Client: What chemical problem does this site on the Burkholderia protein-tyrosine-phosphatase pose?

The target: MNTLSEVHHRRDGQAADTTRGERSRSILVLCDGNICRSPMAVAMLARRFPSDRIDSAGLVALVGNRAEPIAVALMRSRGIDISDHIAKQVSWSMAKSADVIFTMTDAQKKRVEALYPFARGRVFRIGHLSGSDVADPYQRGEAAFEWALKDIESAVASWLSVLNNETK

The starting minibinder: MKLTPEEKTIALRIILELAFAKLDSAAKIIKIIEKAGGEDSEKYQKRVSEILEKELAFLQKLAREVINN

Here is the predicted structure of the unmutated complex.
Amino acid sequence: MNTLSEVHHRRDGQAADTTRGERSRSILVLCDGNICRSPMAVAMLARRFPSDRIDSAGLVALVGNRAEPIAVALMRSRGIDISDHIAKQVSWSMAKSADVIFTMTDAQKKRVEALYPFARGRVFRIGHLSGSDVADPYQRGEAAFEWALKDIESAVASWLSVLNNETK
Amino acid sequence: MKLTPEEKTIALRIILELAFAKLDSAAKIIKIIEKAGGEDSEKYQKRVSEILEKELAFLQKLAREVINN
Repeated sequence: MNTLSEVHHRRDGQAADTTRGERSRSILVLCDGNICRSPMAVAMLARRFPSDRIDSAGLVALVGNRAEPIAVALMRSRGIDISDHIAKQVSWSMAKSADVIFTMTDAQKKRVEALYPFARGRVFRIGHLSGSDVADPYQRGEAAFEWALKDIESAVASWLSVLNNETK
Repeated sequence: MKLTPEEKTIALRIILELAFAKLDSAAKIIKIIEKAGGEDSEKYQKRVSEILEKELAFLQKLAREVINN
């Protein structure tokens, strides 16, 4: 089945050799606390984009906390272990180095752009393509976490062709 | 000092509100610096962000003290 191998042999349109593609894309996923939504979103993105460096942080993070137990359980039901996640605060350097920044809500996108003006053009609400926010499930029970995960799964799926075409 | 569960909830809510207030205040200052422009604009924006990060770290420390009491 050598046709797939021939498709993998892409012409380098740039003057650079093939080693120019060694730098993996970095994706930073933000929510407020970094214990509910963004840990689940990282898990979903990492499954779909295994060559990317995908990390998360919070705008007002609960630094040092693990992901909420309901989020851990939901990811485990999808075969993903996020029990080692530790919440961390977003920093200038994280925002500066990220190639793509995802937020859960439009309000978060606006805050990120105001805090990090250099990142304008790289910040997207993860539900942008469907025009929707991923609501905060914190302290709202298992059903709220299930809805948030469903929205995240749909949002990640919508980015597949866009992010794969953008990386070339 | 021992806090009741209700007092813990109130204190954590106040700390969260302060964290967002600090974040939004830093964003306003960064916007002013950006609009003023100049060769060192990004350097000053970074400094404001670093100050915010320290303030948020202190609030996070307070939140942990509230939880652990």

Consultant: The binder's two helices must cover nonpolar side chains while accommodating the charges beside them. The target presents Val60, Trp92, Leu115 and Pro117 among Asp32, Lys96, Arg111 and Arg120. All the structures and effects here come from computation, not from experiment.

Client: Round one puts methionine in place of the binder's Gln45 and glutamate in place of Lys46. Both original residues rest on the target's Trp92. What happens?

Consultant: The pair is predicted to stabilize the complex and becomes the reference, the design that new mutations build on and are judged against. Both still touch Trp92, and Met45 also reaches target Pro117. Binder Leu23 trades target Arg111 and Leu115 for Val60. Methionine may suit the indole ring, or glutamate the nearby positive charge.

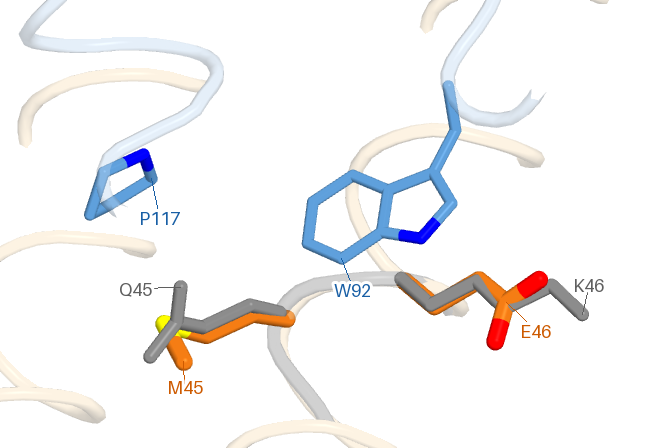
Methionine in place of Gln45 and glutamate in place of Lys46 by target Trp92 and Pro117, with old side chains gray, new ones orange and target residues blue. Each close-up shows one of several predicted models, with close polar atoms joined by dashes; some don't hold up in repeat predictions, and the text doesn't count them.

Client: Round two puts tyrosine in place of Leu16, glutamate in place of Phe20 and proline in place of Leu23. All three touch target Val60; Phe20 also meets Asp32 and Arg111, and Leu23 meets Leu59.

Consultant: This is predicted to destabilize the complex severely, and no reliable binding arrangement emerges. Proline may disrupt the first helix, and glutamate may repel Asp32.

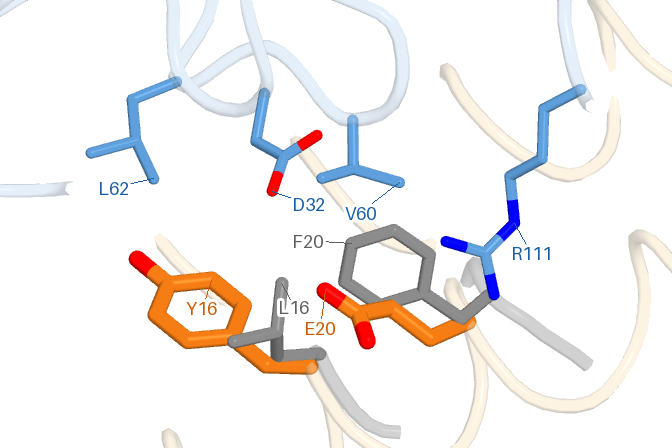
Glutamate in place of Phe20 and tyrosine in place of Leu16, overlaid on the reference pose near target Asp32, Val60 and Arg111.

Client: Round three tries asparagine in place of Phe20 and glutamine in place of Asp24, which forms a salt bridge with target Arg111.

Consultant: Predicted stability hardly moves, so the reference stays. Gln24 makes no lasting contact, but Asn20 hydrogen-bonds to Arg111, perhaps offsetting the lost packing and salt bridge.

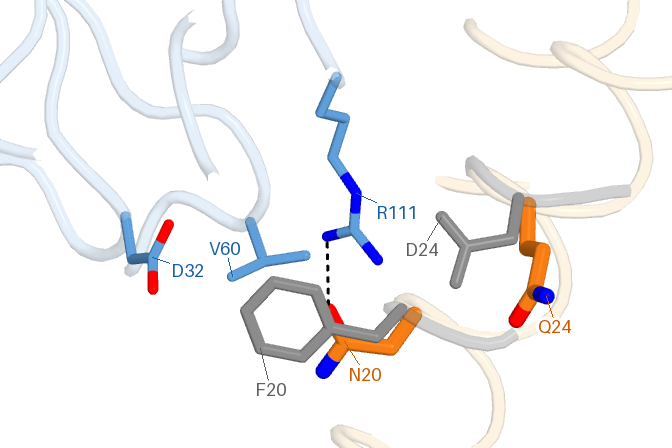
Asparagine in place of Phe20 and glutamine in place of Asp24, with target Asp32, Val60 and Arg111.

Client: Round four has leucine in place of Phe20, leucine in place of Glu46 and serine in place of Glu53. Glu46 touches target Trp92, while Glu53 hydrogen-bonds to its backbone and lies against Ser91.

Consultant: Together they are predicted to destabilize the complex greatly, leaving no trustworthy pose. Removing two acidic groups near Trp92 is one possible cause.

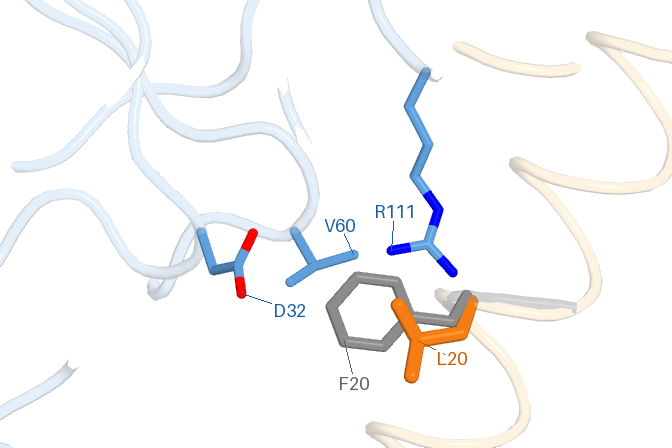
Leucine in place of Phe20, overlaid on the reference pose by target Asp32, Val60 and Arg111.

Client: Round five puts aspartate in place of Thr9, which has no regular partner, and glutamine in place of Leu23, which contacts target Leu59 and Val60.

Consultant: These are predicted to stabilize the complex, and both carry forward. Gln23 hydrogen-bonds to the target's Leu59 backbone and Arg111 and rests on Leu115, while Asp9 stays unengaged. The new bonds probably outweigh some packing lost at binder Ala19, Phe20 and Ala27.

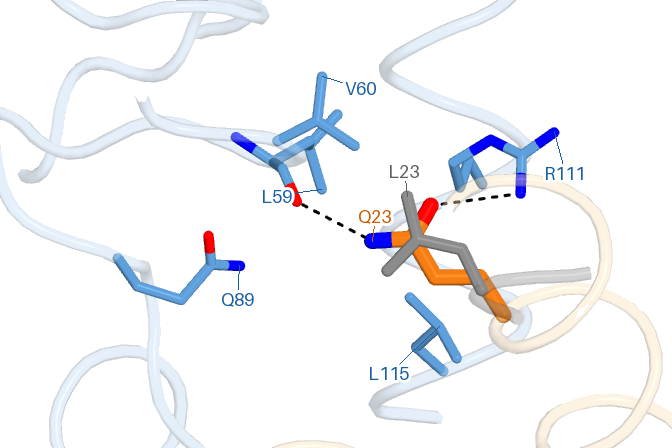
Glutamine in place of Leu23, among target Leu59, Val60, Arg111 and Leu115.

Client: Round six tries histidine in place of Gln60 and glutamine in place of Ala63. Gln60 touches target Val63 and hydrogen-bonds to Gln89; binder Ala63 has no steady partner.

Consultant: The prediction is essentially unchanged, and neither is kept. His60 retains Val63 but loses the Gln89 bond, while Gln63 grazes target Ala61 and Leu62, possibly compensating.

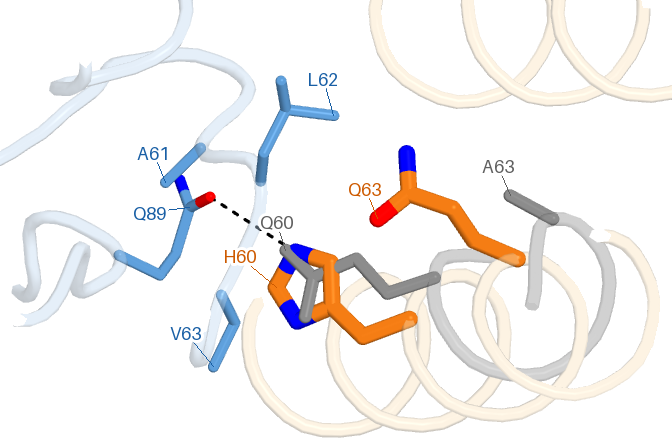
Histidine in place of Gln60 and glutamine in place of Ala63, near target Ala61, Leu62, Val63 and Gln89.

Client: Round seven pairs histidine in place of Gln60 with valine in place of Asp24, the partner of target Arg111.

Consultant: That is predicted to destabilize the complex sharply. His60 touches target Val63 and bonds to the Ala61 backbone, but Val24 finds no partner and binder Phe20 leaves target Val60. Since glutamine was tolerated at 24 alongside Asn20, the trouble may be valine's nonpolar, branched shape, which also suits helices poorly.

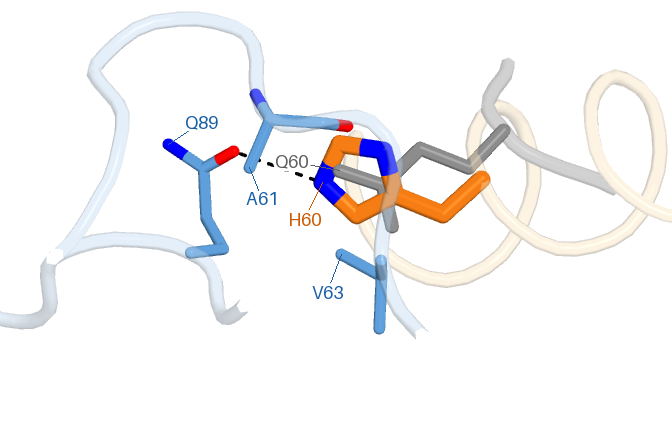
Histidine in place of Gln60, with target Ala61, Val63 and Gln89.

Client: Round eight combines leucine in place of Phe20, now against target Val60 and Arg111, with glutamine in place of the unengaged Ala63.

Consultant: Modelled stability is level, so the reference holds. Leu20 keeps only Val60, and Gln63 meets target Leu62. The aromatic ring looks dispensable.

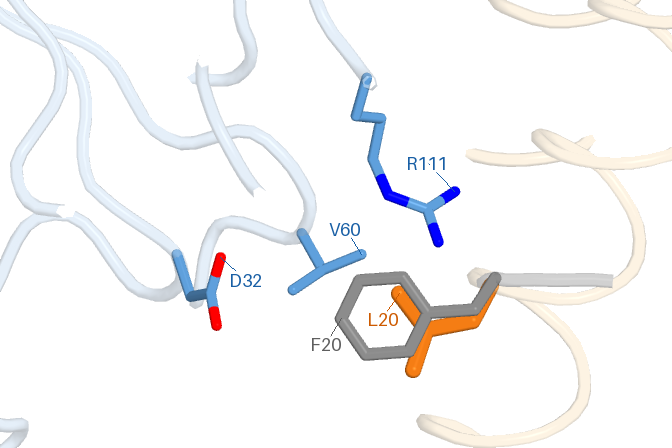
Leucine in place of Phe20, beside target Asp32, Val60 and Arg111.

Client: Round nine puts valine in place of Ala26, which grazes target Leu115, and glutamine in place of Glu42, which pairs with target Lys96.

Consultant: The mutations are predicted to destabilize the complex. Val26 adds no real packing, and Gln42 only brushes target Trp92 and Lys96. Losing the negative charge near that lysine is a plausible cause.

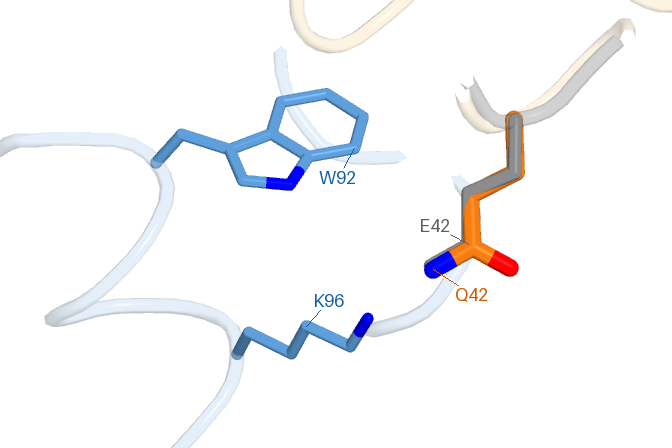
Glutamine in place of Glu42, with target Trp92 and Lys96.

Client: Round ten has glycine in place of Ala11, which lacks target contacts, and leucine in place of Phe20, the neighbor of target Val60 and Arg111.

Consultant: No appreciable change is predicted, and neither is adopted. Gly11 stays out of contact, while Leu20 covers Val60, which seems sufficient.

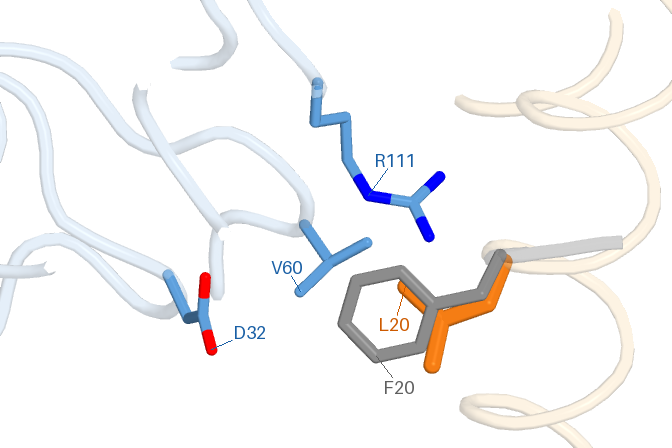
Leucine in place of Phe20, near target Asp32, Val60 and Arg111.

Client: Round eleven tries isoleucine in place of Leu16, which sits on target Val60, and aspartate in place of Glu42, the partner of target Lys96.

Consultant: The complex is predicted to be about as stable, so the reference remains. Ile16 merely skims Val60, and Asp42 skims target Trp92 without forming the salt bridge. Keeping the charge may therefore matter more than the exact pairing.

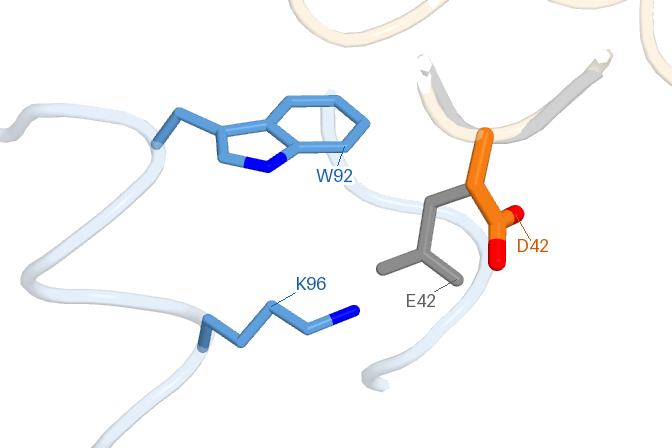
Aspartate in place of Glu42, with target Trp92 and Lys96.

Client: Round twelve repeats glutamine in place of Glu42, adding arginine in place of Met45, which lies on target Trp92.

Consultant: This combination is predicted to destabilize the complex heavily. Arg45 still contacts Trp92, but Gln42 hardly reaches it or target Lys96. Removing an acid and adding a base probably makes this region too positive.

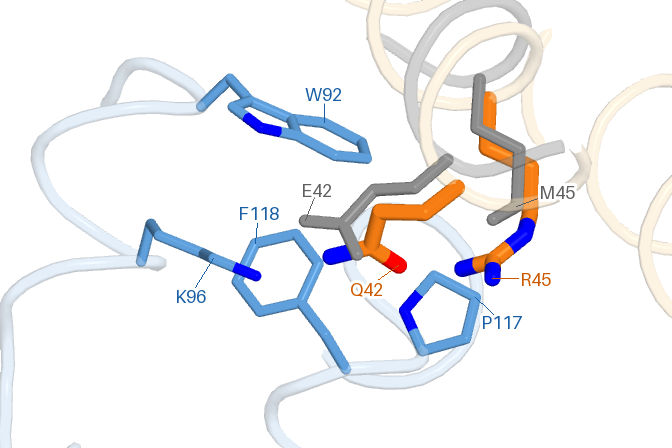
Arginine in place of Met45 and glutamine in place of Glu42, by target Trp92, Lys96, Pro117 and Phe118.

Client: Round thirteen puts lysine in place of Leu16, methionine in place of Ala19 and glutamine in place of Ala63. Leu16 rests on target Val60, Ala19 just reaches it, and Ala63 is free.

Consultant: The trio is predicted to stabilize the complex and becomes the reference. Lys16 keeps Val60 and forms a salt bridge with target Asp32, Met19 covers Val60, and Gln63 meets target Leu62. Binder Glu42 gains target Trp92, while binder Arg64 loses its bond to the target's Val63 backbone. Gln63 brought no evident gain in earlier combinations, so the other two are likelier contributors.

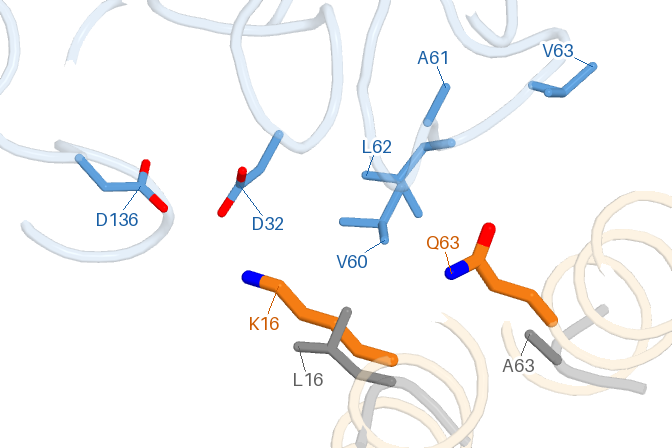
Lysine in place of Leu16 and glutamine in place of Ala63, near target Asp32, Val60 and Leu62.

Client: Round fourteen has threonine in place of Asp9, now brushing target Gln139, and leucine in place of Phe20, which touches target Val60 and Arg111 and bonds to the latter through its own backbone.

Consultant: The predicted effect is neutral, leaving the reference as it is. Leu20 preserves those contacts, and Thr9 has none. This suggests that Gln23 supplied the gain in round five.

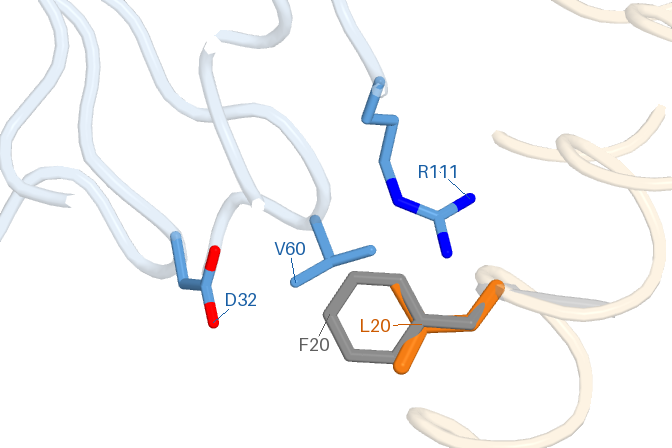
Leucine in place of Phe20, with target Asp32, Val60 and Arg111.

Client: Round fifteen puts isoleucine in place of Asp24 and histidine in place of Gln60. Asp24 pairs with target Arg111; Gln60 engages target Val63, Gln89 and the Ala61 backbone.

Consultant: They are predicted to destabilize the complex markedly. His60 keeps Val63 and Gln89 but not Ala61. Ile24 has no partner, and binder Gln23 loses its Arg111 bond. As histidine was tolerated in round six, suspicion again falls on a branched, nonpolar residue at 24.

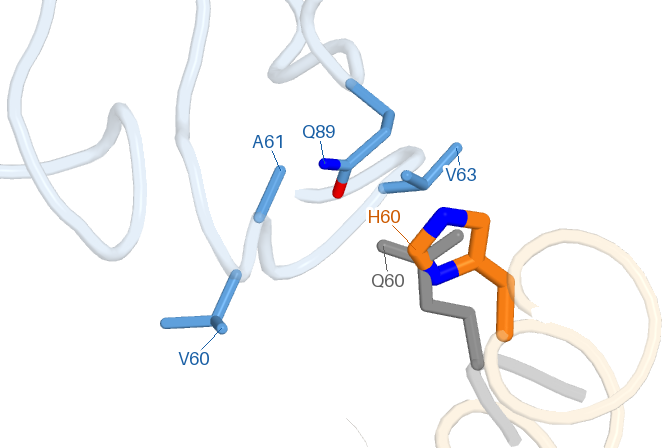
Histidine in place of Gln60, among target Val60, Ala61, Val63 and Gln89.

Client: Round sixteen tries isoleucine in place of Ala26, lysine in place of Glu46 and lysine in place of Glu53. Ala26 skims target Leu115, both glutamates contact target Trp92, and Glu53 also meets Ser91.

Consultant: The set is predicted to destabilize the complex by a wide margin. Ile26 settles against Leu115 and binder Lys16 pairs with target Asp136, but neither new lysine holds a contact. The lost Trp92 interactions and reversed charges probably dominate.

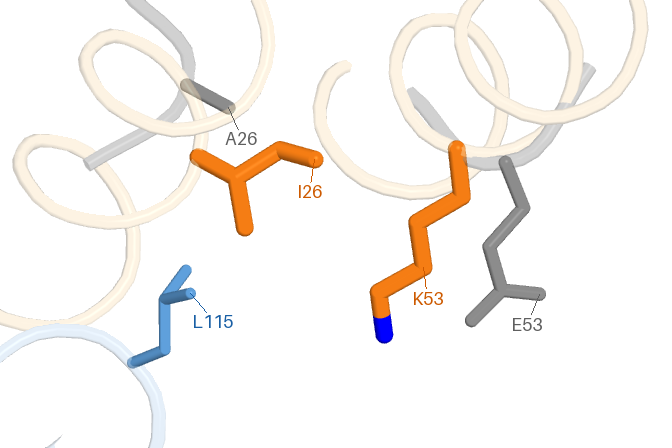
Lysine in place of Glu53 and isoleucine in place of Ala26, with target Leu115 and the old binder overlaid on the new pose.

Client: Which design is best overall?

Consultant: The one from round thirteen, with a confidently modelled interface and far greater predicted stability than the start. It carries Asp9, Lys16, Met19, Gln23, Met45, Glu46 and Gln63.

Its sequence: MKLTPEEKDIALRIIKELMFAKQDSAAKIIKIIEKAGGEDSEKYMERVSEILEKELAFLQKLQREVINN

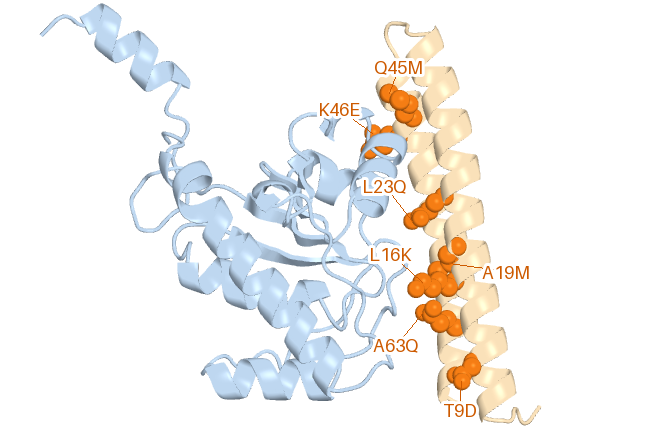
The whole final complex, with the target pale blue, the binder pale orange and side chains differing from the start as orange spheres.

Client: So what does this target want from a binder?

Consultant: On the binder's first helix, the predictions favor lysine at 16 and methionine at 19 around target Asp32 and Val60, glutamine at 23 for the target's Leu59 backbone and Arg111, and a polar residue such as aspartate at 24. Position 20 accepts leucine as well as phenylalanine. On the second helix, they favor methionine at 45 against target Trp92, acids at 42, 46 and 53, and a hydrogen-bonding side chain at 60.

They disfavor proline within the first helix, valine or isoleucine at 24, and a shift toward positive charge near target Trp92 and Lys96. Because the mutations come in groups, each of these preferences remains an inference.